# Designing a minibinder for a PucR helix-turn-helix protein

The target is a PucR C-terminal helix-turn-helix domain-containing protein from Actinomycetes.

Target sequence: MPRGTSEVVPVTDRLPEVLLGASPEVAAVLVERTVGPILSQPPHLAAVLLETLRALITHHGSPTHAAEQLFCHRNTVIYRMRQIEQLTGRSLQDPRDRLLLTLGEMAAPVLAT

Starting binder sequence: HSERLSEEEFERLIDEAVEPLERALRRGEEVLVFLTYGEDEQMWFRFDADGKITTGSGRVVEPKRGESASEALKRFALERYRSQ

The two are predicted to dock like this:
Amino acid sequence: MPRGTSEVVPVTDRLPEVLLGASPEVAAVLVERTVGPILSQPPHLAAVLLETLRALITHHGSPTHAAEQLFCHRNTVIYRMRQIEQLTGRSLQDPRDRLLLTLGEMAAPVLAT
Amino acid sequence: HSERLSEEEFERLIDEAVEPLERALRRGEEVLVFLTYGEDEQMWFRFDADGKITTGSGRVVEPKRGESASEALKRFALERYRSQ
């Protein structure tokens, strides 16, 4: 969501966030085991890799569709995807790893509050 | 890098949520309020159908005597923002 936005939404639209907020110890482990190493990179690189990660998650690991969303070449996405996979130890081609990366990406903002 | 909202801007953000929140509570709905004050920085709160307020980390926000749910939200969110 953009800075300066407030939302009032049904709880049923955001159940993953509710679950993560109820289990902060588990949320911390999720972050550590997934996006934590990305967040430890220099801020510009971390932002680029997180943006790429979100696009890959949205498109079920497809570099082609992620590149369309990001307005960049497919090869750029593949390069960034390899960096994400090396940093996190998770594969964007594995549905279980994508689930863990999704939860970790959601959990990082929850823990910051 | 992005700058977070000023305290005054954050207060206006809370004020914008008041009517939709109160409308949802009158309908007996359970809702979340998200307040996004920076890049990937937000507070969020859960309001149950009875108006009980829980923070994103599970802490219960206790209204003061005579305080509405929206007034408790504003007080707590501003106090937390000032302490960051």
């Amino acid at each position: 969501m953009p800075r300066g936005t407030s939302e009032v939404v049904p709880v049923t639209d955001r159940l993953p966030e509710v679950l993560l907020g109820a289990s902060p110890e588990v949320a911390a482990v999720l972050v550590e085991r997934t996006v934590g190493p990305i967040l430890s990179q220099p801020p510009h690189l971390a932002a680029v890799l997180l943006e790429t990660l979100r696009a890959l998650i949205t498109h079920h690991g497809s570099p082609t569709h992620a590149a369309e969303q990001l307005f960049c070449h497919r090869n750029t996405v593949i390069y960034r995807m390899r960096q994400i996979e090396q940093l996190t130890g998770r594969s964007l081609q594995d549905p279980r790893d994508r689930l863990l990366l999704t939860l970790g990406e959601m959990a990082a903002p929850v823990l910051a509050t | 890098h992005s700058e977070r909202l000023s305290e005054e801007e954050f207060e206006r953000l809370i004020d914008e949520a008041v009517e939709p929140l109160e409308r949802a509570l009158r309908r007996g709905e359970e809702v979340l309020v998200f307040l996004t004050y920076g890049e990937d920085e937000q507070m969020w709160f859960r309001f149950d159908a009875d108006g009980k307020i829980t923070t994103g980390s599970g802490r219960v926000v206790e209204p003061k005597r005579g305080e509405s749910a929206s007034e408790a939200l504003k007080r707590f969110a501003l106090e937390r923002y000032r302490s960051q």

All structures and outcomes here are computed predictions, and real binding may differ.

## The binder's first two strands and their connecting loop

What does E39P do in this binder loop?

Result: The candidate is level with the starting design, which remains the running best. Neither glutamate nor the more rigid proline makes a lasting target contact here.

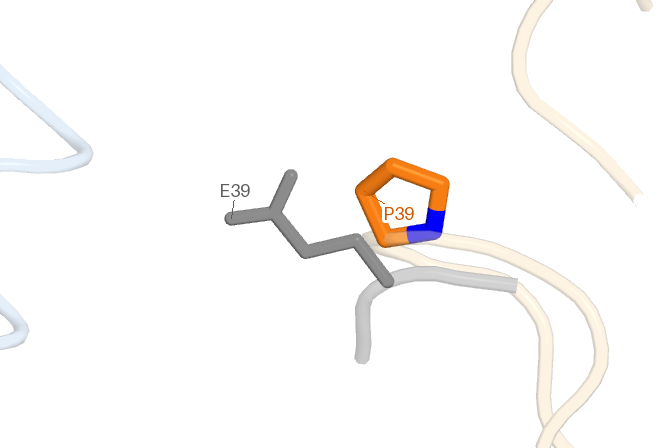
The E39P swap, with no target residue close enough to draw; close-ups show old side chains in gray, new ones in orange and target residues in blue. The close-ups each come from a single predicted structure, whose polar contacts are dashed; only those that persist from model to model count as bonds in the text.

How does the neighboring swap, D40N, fare?

Result: The predicted effect is neutral, and the swap is not kept. Binder Asp40 forms a salt bridge with target Arg54, whereas uncharged Asn40 only grazes Leu50, Arg54 and Pro109. Binder Gln42 gains contact with Pro109. The salt bridge appears dispensable.

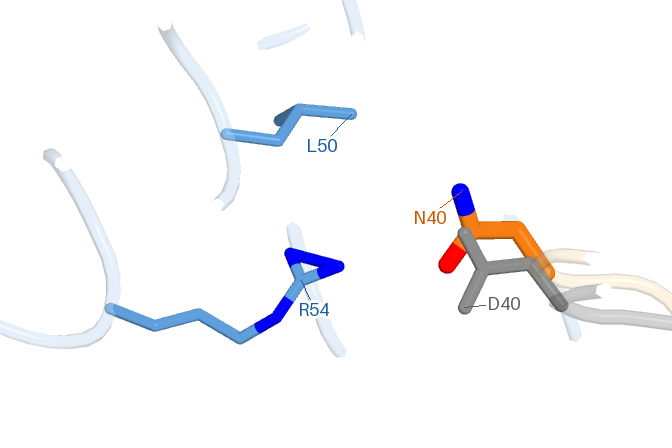
D40N with target Leu50 and Arg54.

What happens with L32Y, in the binder's first strand?

Result: This candidate is predicted to bind worse and is dropped. Binder Leu32 pairs its backbone with target Val9 and rests its side chain against Val11, Arg14 and Val18. The tyrosine variant cannot be placed reliably on the target, so crowding by the larger ring is only a possible explanation.

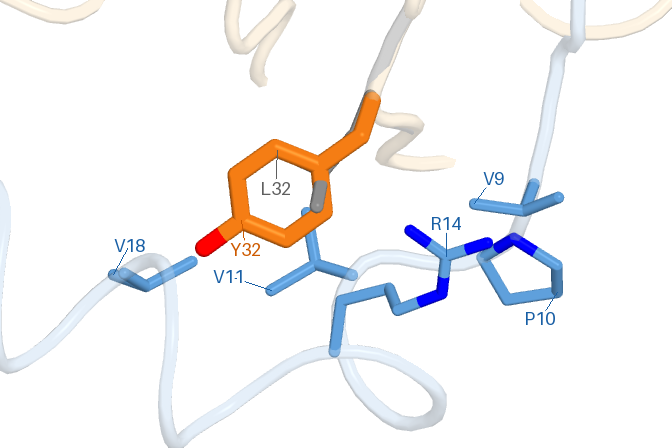
L32Y, laid onto the earlier design's pose, with target Val9, Pro10, Val11, Arg14 and Val18.

What about Q42E, in the second strand?

Result: Predicted binding is about the same, so the starting design stays. Binder Gln42 only brushes target Thr113, and the negatively charged glutamate finds no stable partner.

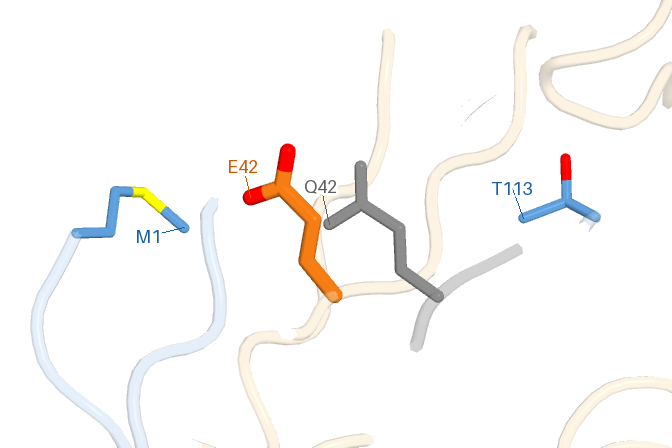
Q42E with target Met1 and Thr113.

## The target's C-terminal end and the paired strands

How does R80F, in the binder's second helix, compare?

Result: It is superior by the score and becomes the running best. Binder Arg80 hydrogen-bonds to the backbone of target Thr113, while Phe80 lies against that residue. Binder Met43 and Thr55 also pick up contacts with Thr113, and Gln42 with Pro109. A nonpolar side chain may help the target's tail settle against the binder.

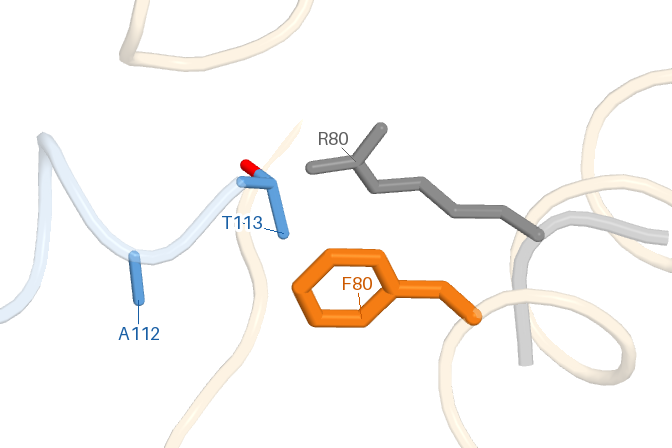
R80F with target Ala112 and Thr113.

What follows from Y37Q and F80L together?

Result: The predicted effect is negative, and Phe80 and Tyr37 stay. Binder Leu80 hardly reaches target Thr113. In the first strand, Gln37 skims target Arg3 and Gly4, much as Tyr37 skims Arg3. Binder Gly38 gains a backbone bond to Arg3, but Glu3, Leu5 and Thr36 lose contacts with the target's N-terminal stretch. This candidate cannot tell us which swap is responsible.

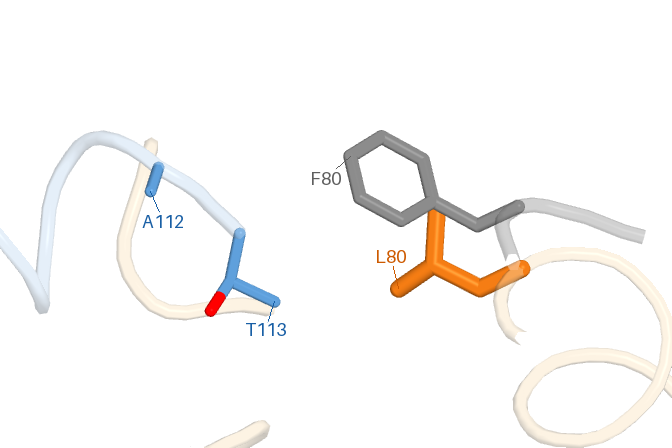
F80L with target Ala112 and Thr113.

What does L32E do to the first strand?

Result: The candidate is expected to be a much weaker binder and is set aside. Binder Glu32 keeps the backbone bond to target Val9 and the contact with Val11, and forms a salt bridge with Arg14. However, it loses leucine's packing on Arg14 and Val18, and the binder's Asp40–Arg54 salt bridge to the target also disappears. A charge pair seems a poor substitute for covering this largely nonpolar patch.

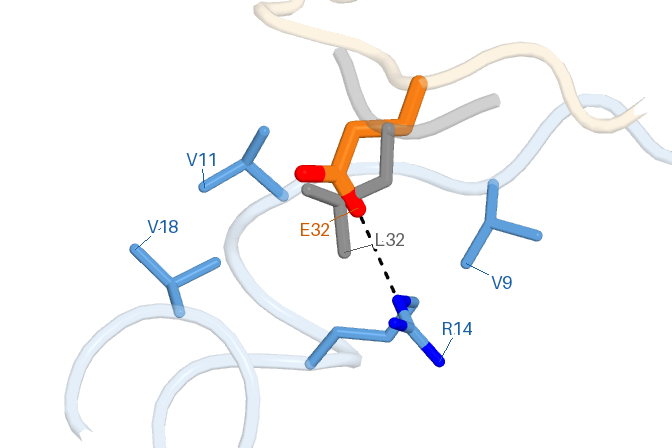
L32E with target Val9, Val11, Arg14 and Val18.

What is the effect of G56A, in the loop after the third strand?

Result: The swap is expected to help and joins Phe80 in the running best. Binder Ala56 keeps glycine's backbone hydrogen bond to target Thr113 and adds contact with Val110. Its methyl group plausibly suits that nonpolar neighbor and may also stiffen the loop. Other contacts shift: binder Asp40 now meets target Leu50, while Met43 leaves Thr113.

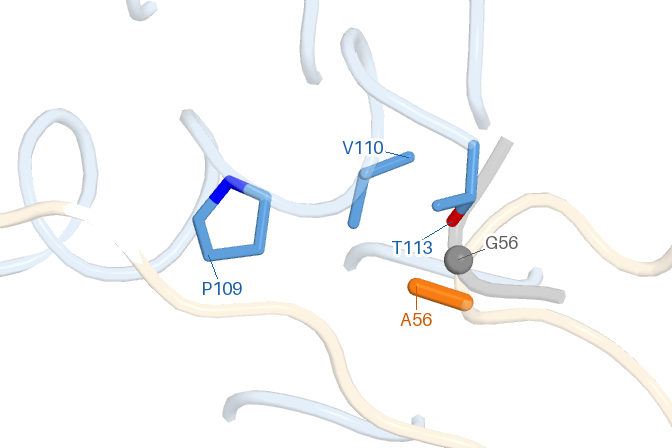
G56A with target Pro109, Val110 and Thr113.

## Along the target's N-terminal stretch

How does T36G, in the first strand, turn out?

Result: It is inferior by the score, so Thr36 stays. Binder Gly36 preserves the backbone bonds to target Gly4 and Thr5 but lacks threonine's contacts with Met1 and Pro2. Binder Leu13 also loses its hydrogen bond to target Ser6. Threonine favors strands, and flexible glycine may loosen this one.

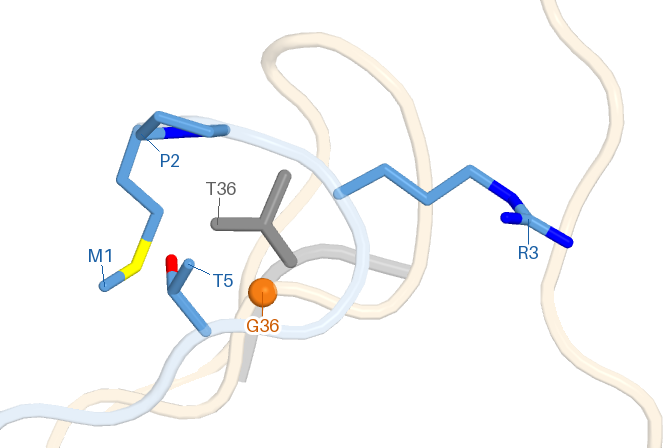
T36G with target Met1, Pro2, Arg3 and Thr5.

What comes of pairing E3R with L32V?

Result: The pair is predicted to bind far worse, and neither swap is kept. The binder's new loop residue Arg3 retains a backbone bond to target Arg3 but brings two positive charges close together. Binder Val32 holds on to target Val9 and Val11 but falls short of Arg14 and Val18. Repulsion, lost packing or both could be responsible.

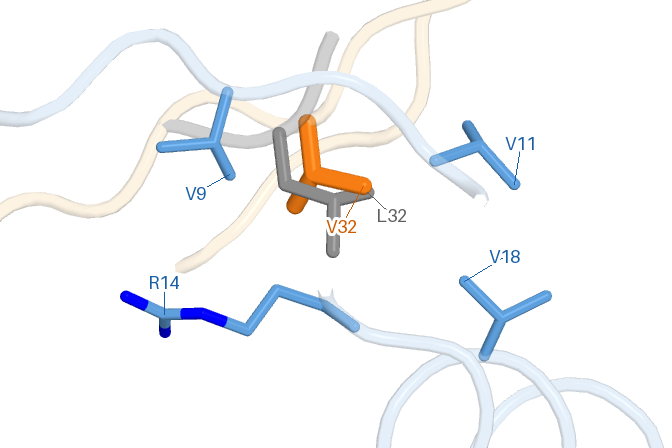
L32V with target Val9, Val11, Arg14 and Val18.

And L32A on its own?

Result: It is expected to hurt greatly and is discarded. Binder Ala32 keeps only the backbone bond to target Val9, losing Val11, Arg14 and Val18. Binder Trp44 gains contact with Val18, evidently without compensating. With the tyrosine and glutamate results, this suggests that the site needs both leucine's size and its nonpolar character.

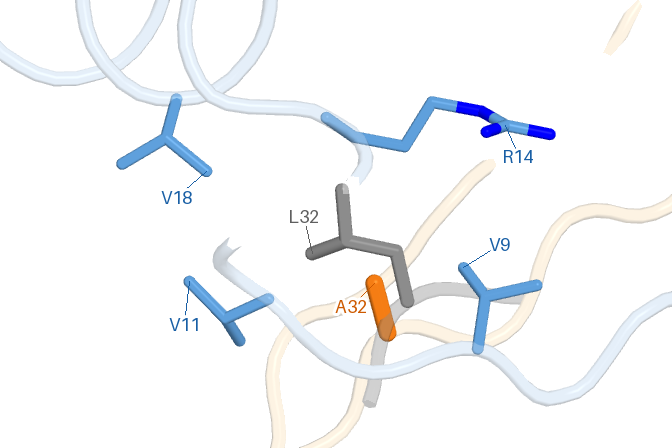
L32A with target Val9, Val11, Arg14 and Val18.

## The binder's loops and helices

What happens when E39P and D40N are combined?

Result: The candidate is expected to be a stronger binder and becomes the running best. Binder Pro39 keeps the contact that Glu39 now has with target Ala47 and adds a backbone hydrogen bond to Arg54. Binder Asn40 gives up the Arg54 salt bridge, but adds target Leu39 to its Leu50 contact and removes a negative charge near Glu105.

A stiffer, less charged loop may sit better on these target helices. Each swap alone was neutral in the starting design, so the gain could depend on their pairing, on Phe80 and Ala56, or on both.

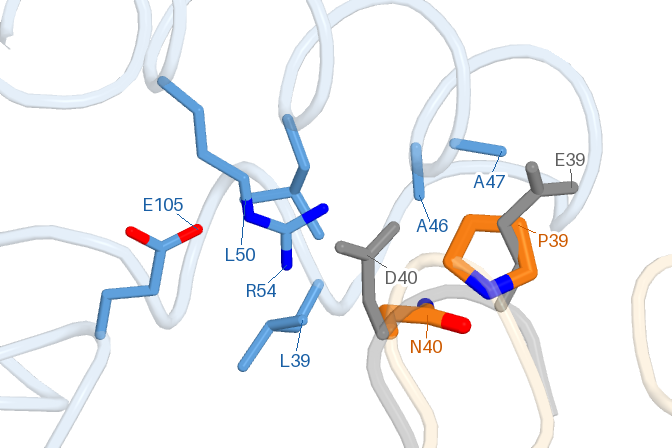
E39P and D40N with target Leu39, Ala46, Ala47, Leu50, Arg54 and Glu105.

How does F80L fare by itself?

Result: It is about equal by the score, and Phe80 is retained. Binder Phe80 now touches target Ala112 and Thr113, while Leu80 touches only Thr113. Either nonpolar side chain seems to serve. This casts suspicion on Y37Q in the earlier pair, although the rest of the binder has since changed.

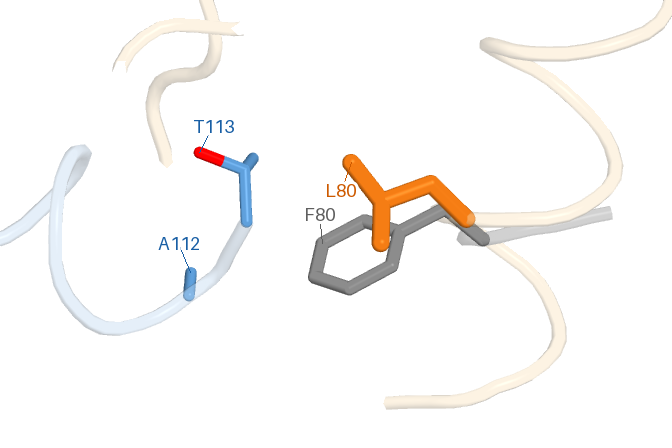
F80L with target Ala112 and Thr113.

What does A49K do in the loop after the second strand?

Result: Predicted binding is essentially unchanged, and the swap is left out. Neither binder Ala49 nor Lys49 stays in touch with the target, so the added charge has no partner there.

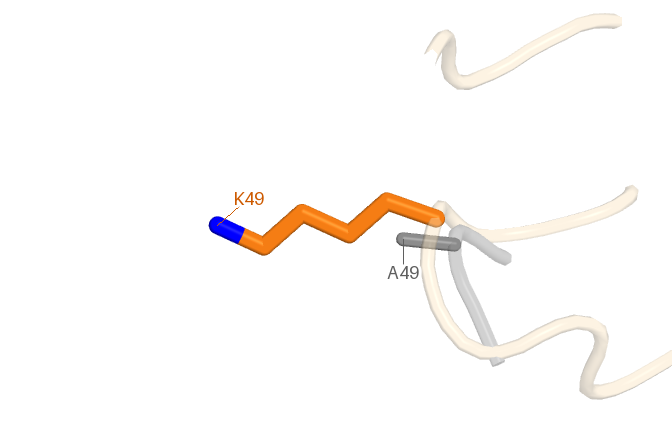
A49K, with no target residue close enough to draw.

What about V18I, in the binder's first helix?

Result: The predicted effect is negligible, and binder Val18 stays. Neither side chain engages the target. Binder Ser57 loses contact with target Val110 at no evident cost.

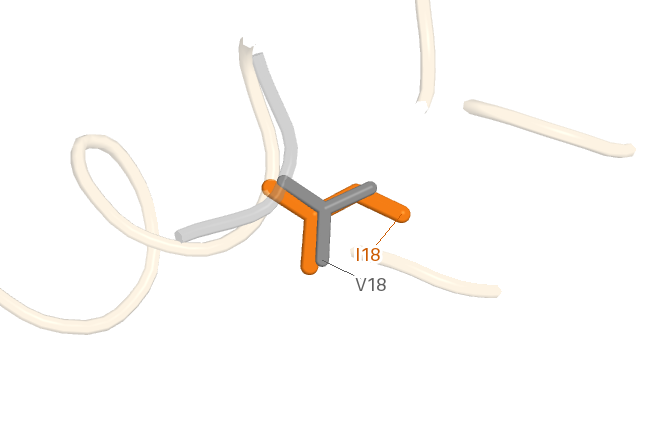
V18I, with no target residue close enough to draw.

How does S2P, near the binder's N-terminus, compare?

Result: It roughly ties with the running best and is not adopted. Neither serine nor proline forms a persistent target contact from this loop.

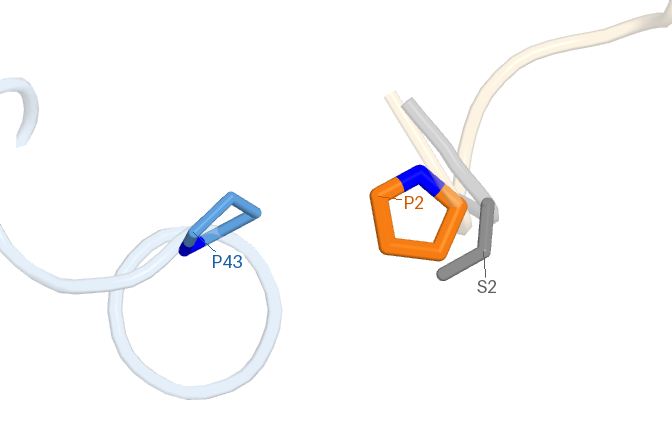
S2P with target Pro43.

## What this target wants from a binder

The best design overall carries R80F, G56A, E39P and D40N. It is far superior to the start by the score, and its interface is predicted with confidence.

Final binder sequence: HSERLSEEEFERLIDEAVEPLERALRRGEEVLVFLTYGPNEQMWFRFDADGKITTASGRVVEPKRGESASEALKRFALEFYRSQ

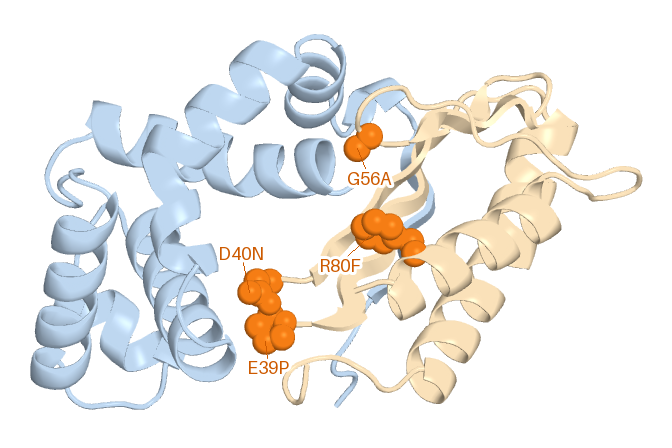
The final complex, with the target pale blue, the binder pale orange and side chains that differ from the start as orange spheres.

The predictions favor a binder strand paired with the target's N-terminal stretch: the backbones of binder Glu30, Leu32, Phe34 and Thr36 bond to target Val11, Val9, Glu7 and Thr5, respectively. Binder position 32 is the most sensitive one tested and wants leucine, which spans target Val11, Arg14 and Val18. At binder position 36, threonine is preferred to glycine.

At the target's C-terminal end, the predictions favor nonpolar contact: phenylalanine or leucine at binder position 80 against target Thr113, and alanine at 56 against Val110. Beside target Leu39, Ala47, Leu50 and Arg54, they favor the uncharged binder pair Pro39 and Asn40 over two acidic residues.

The predictions argue against shrinking, enlarging or charging binder Leu32, even to gain a salt bridge. Y37Q and E3R deserve caution, though neither was tested alone. The swaps tried at binder positions 2, 18, 42 and 49 offer no expected benefit.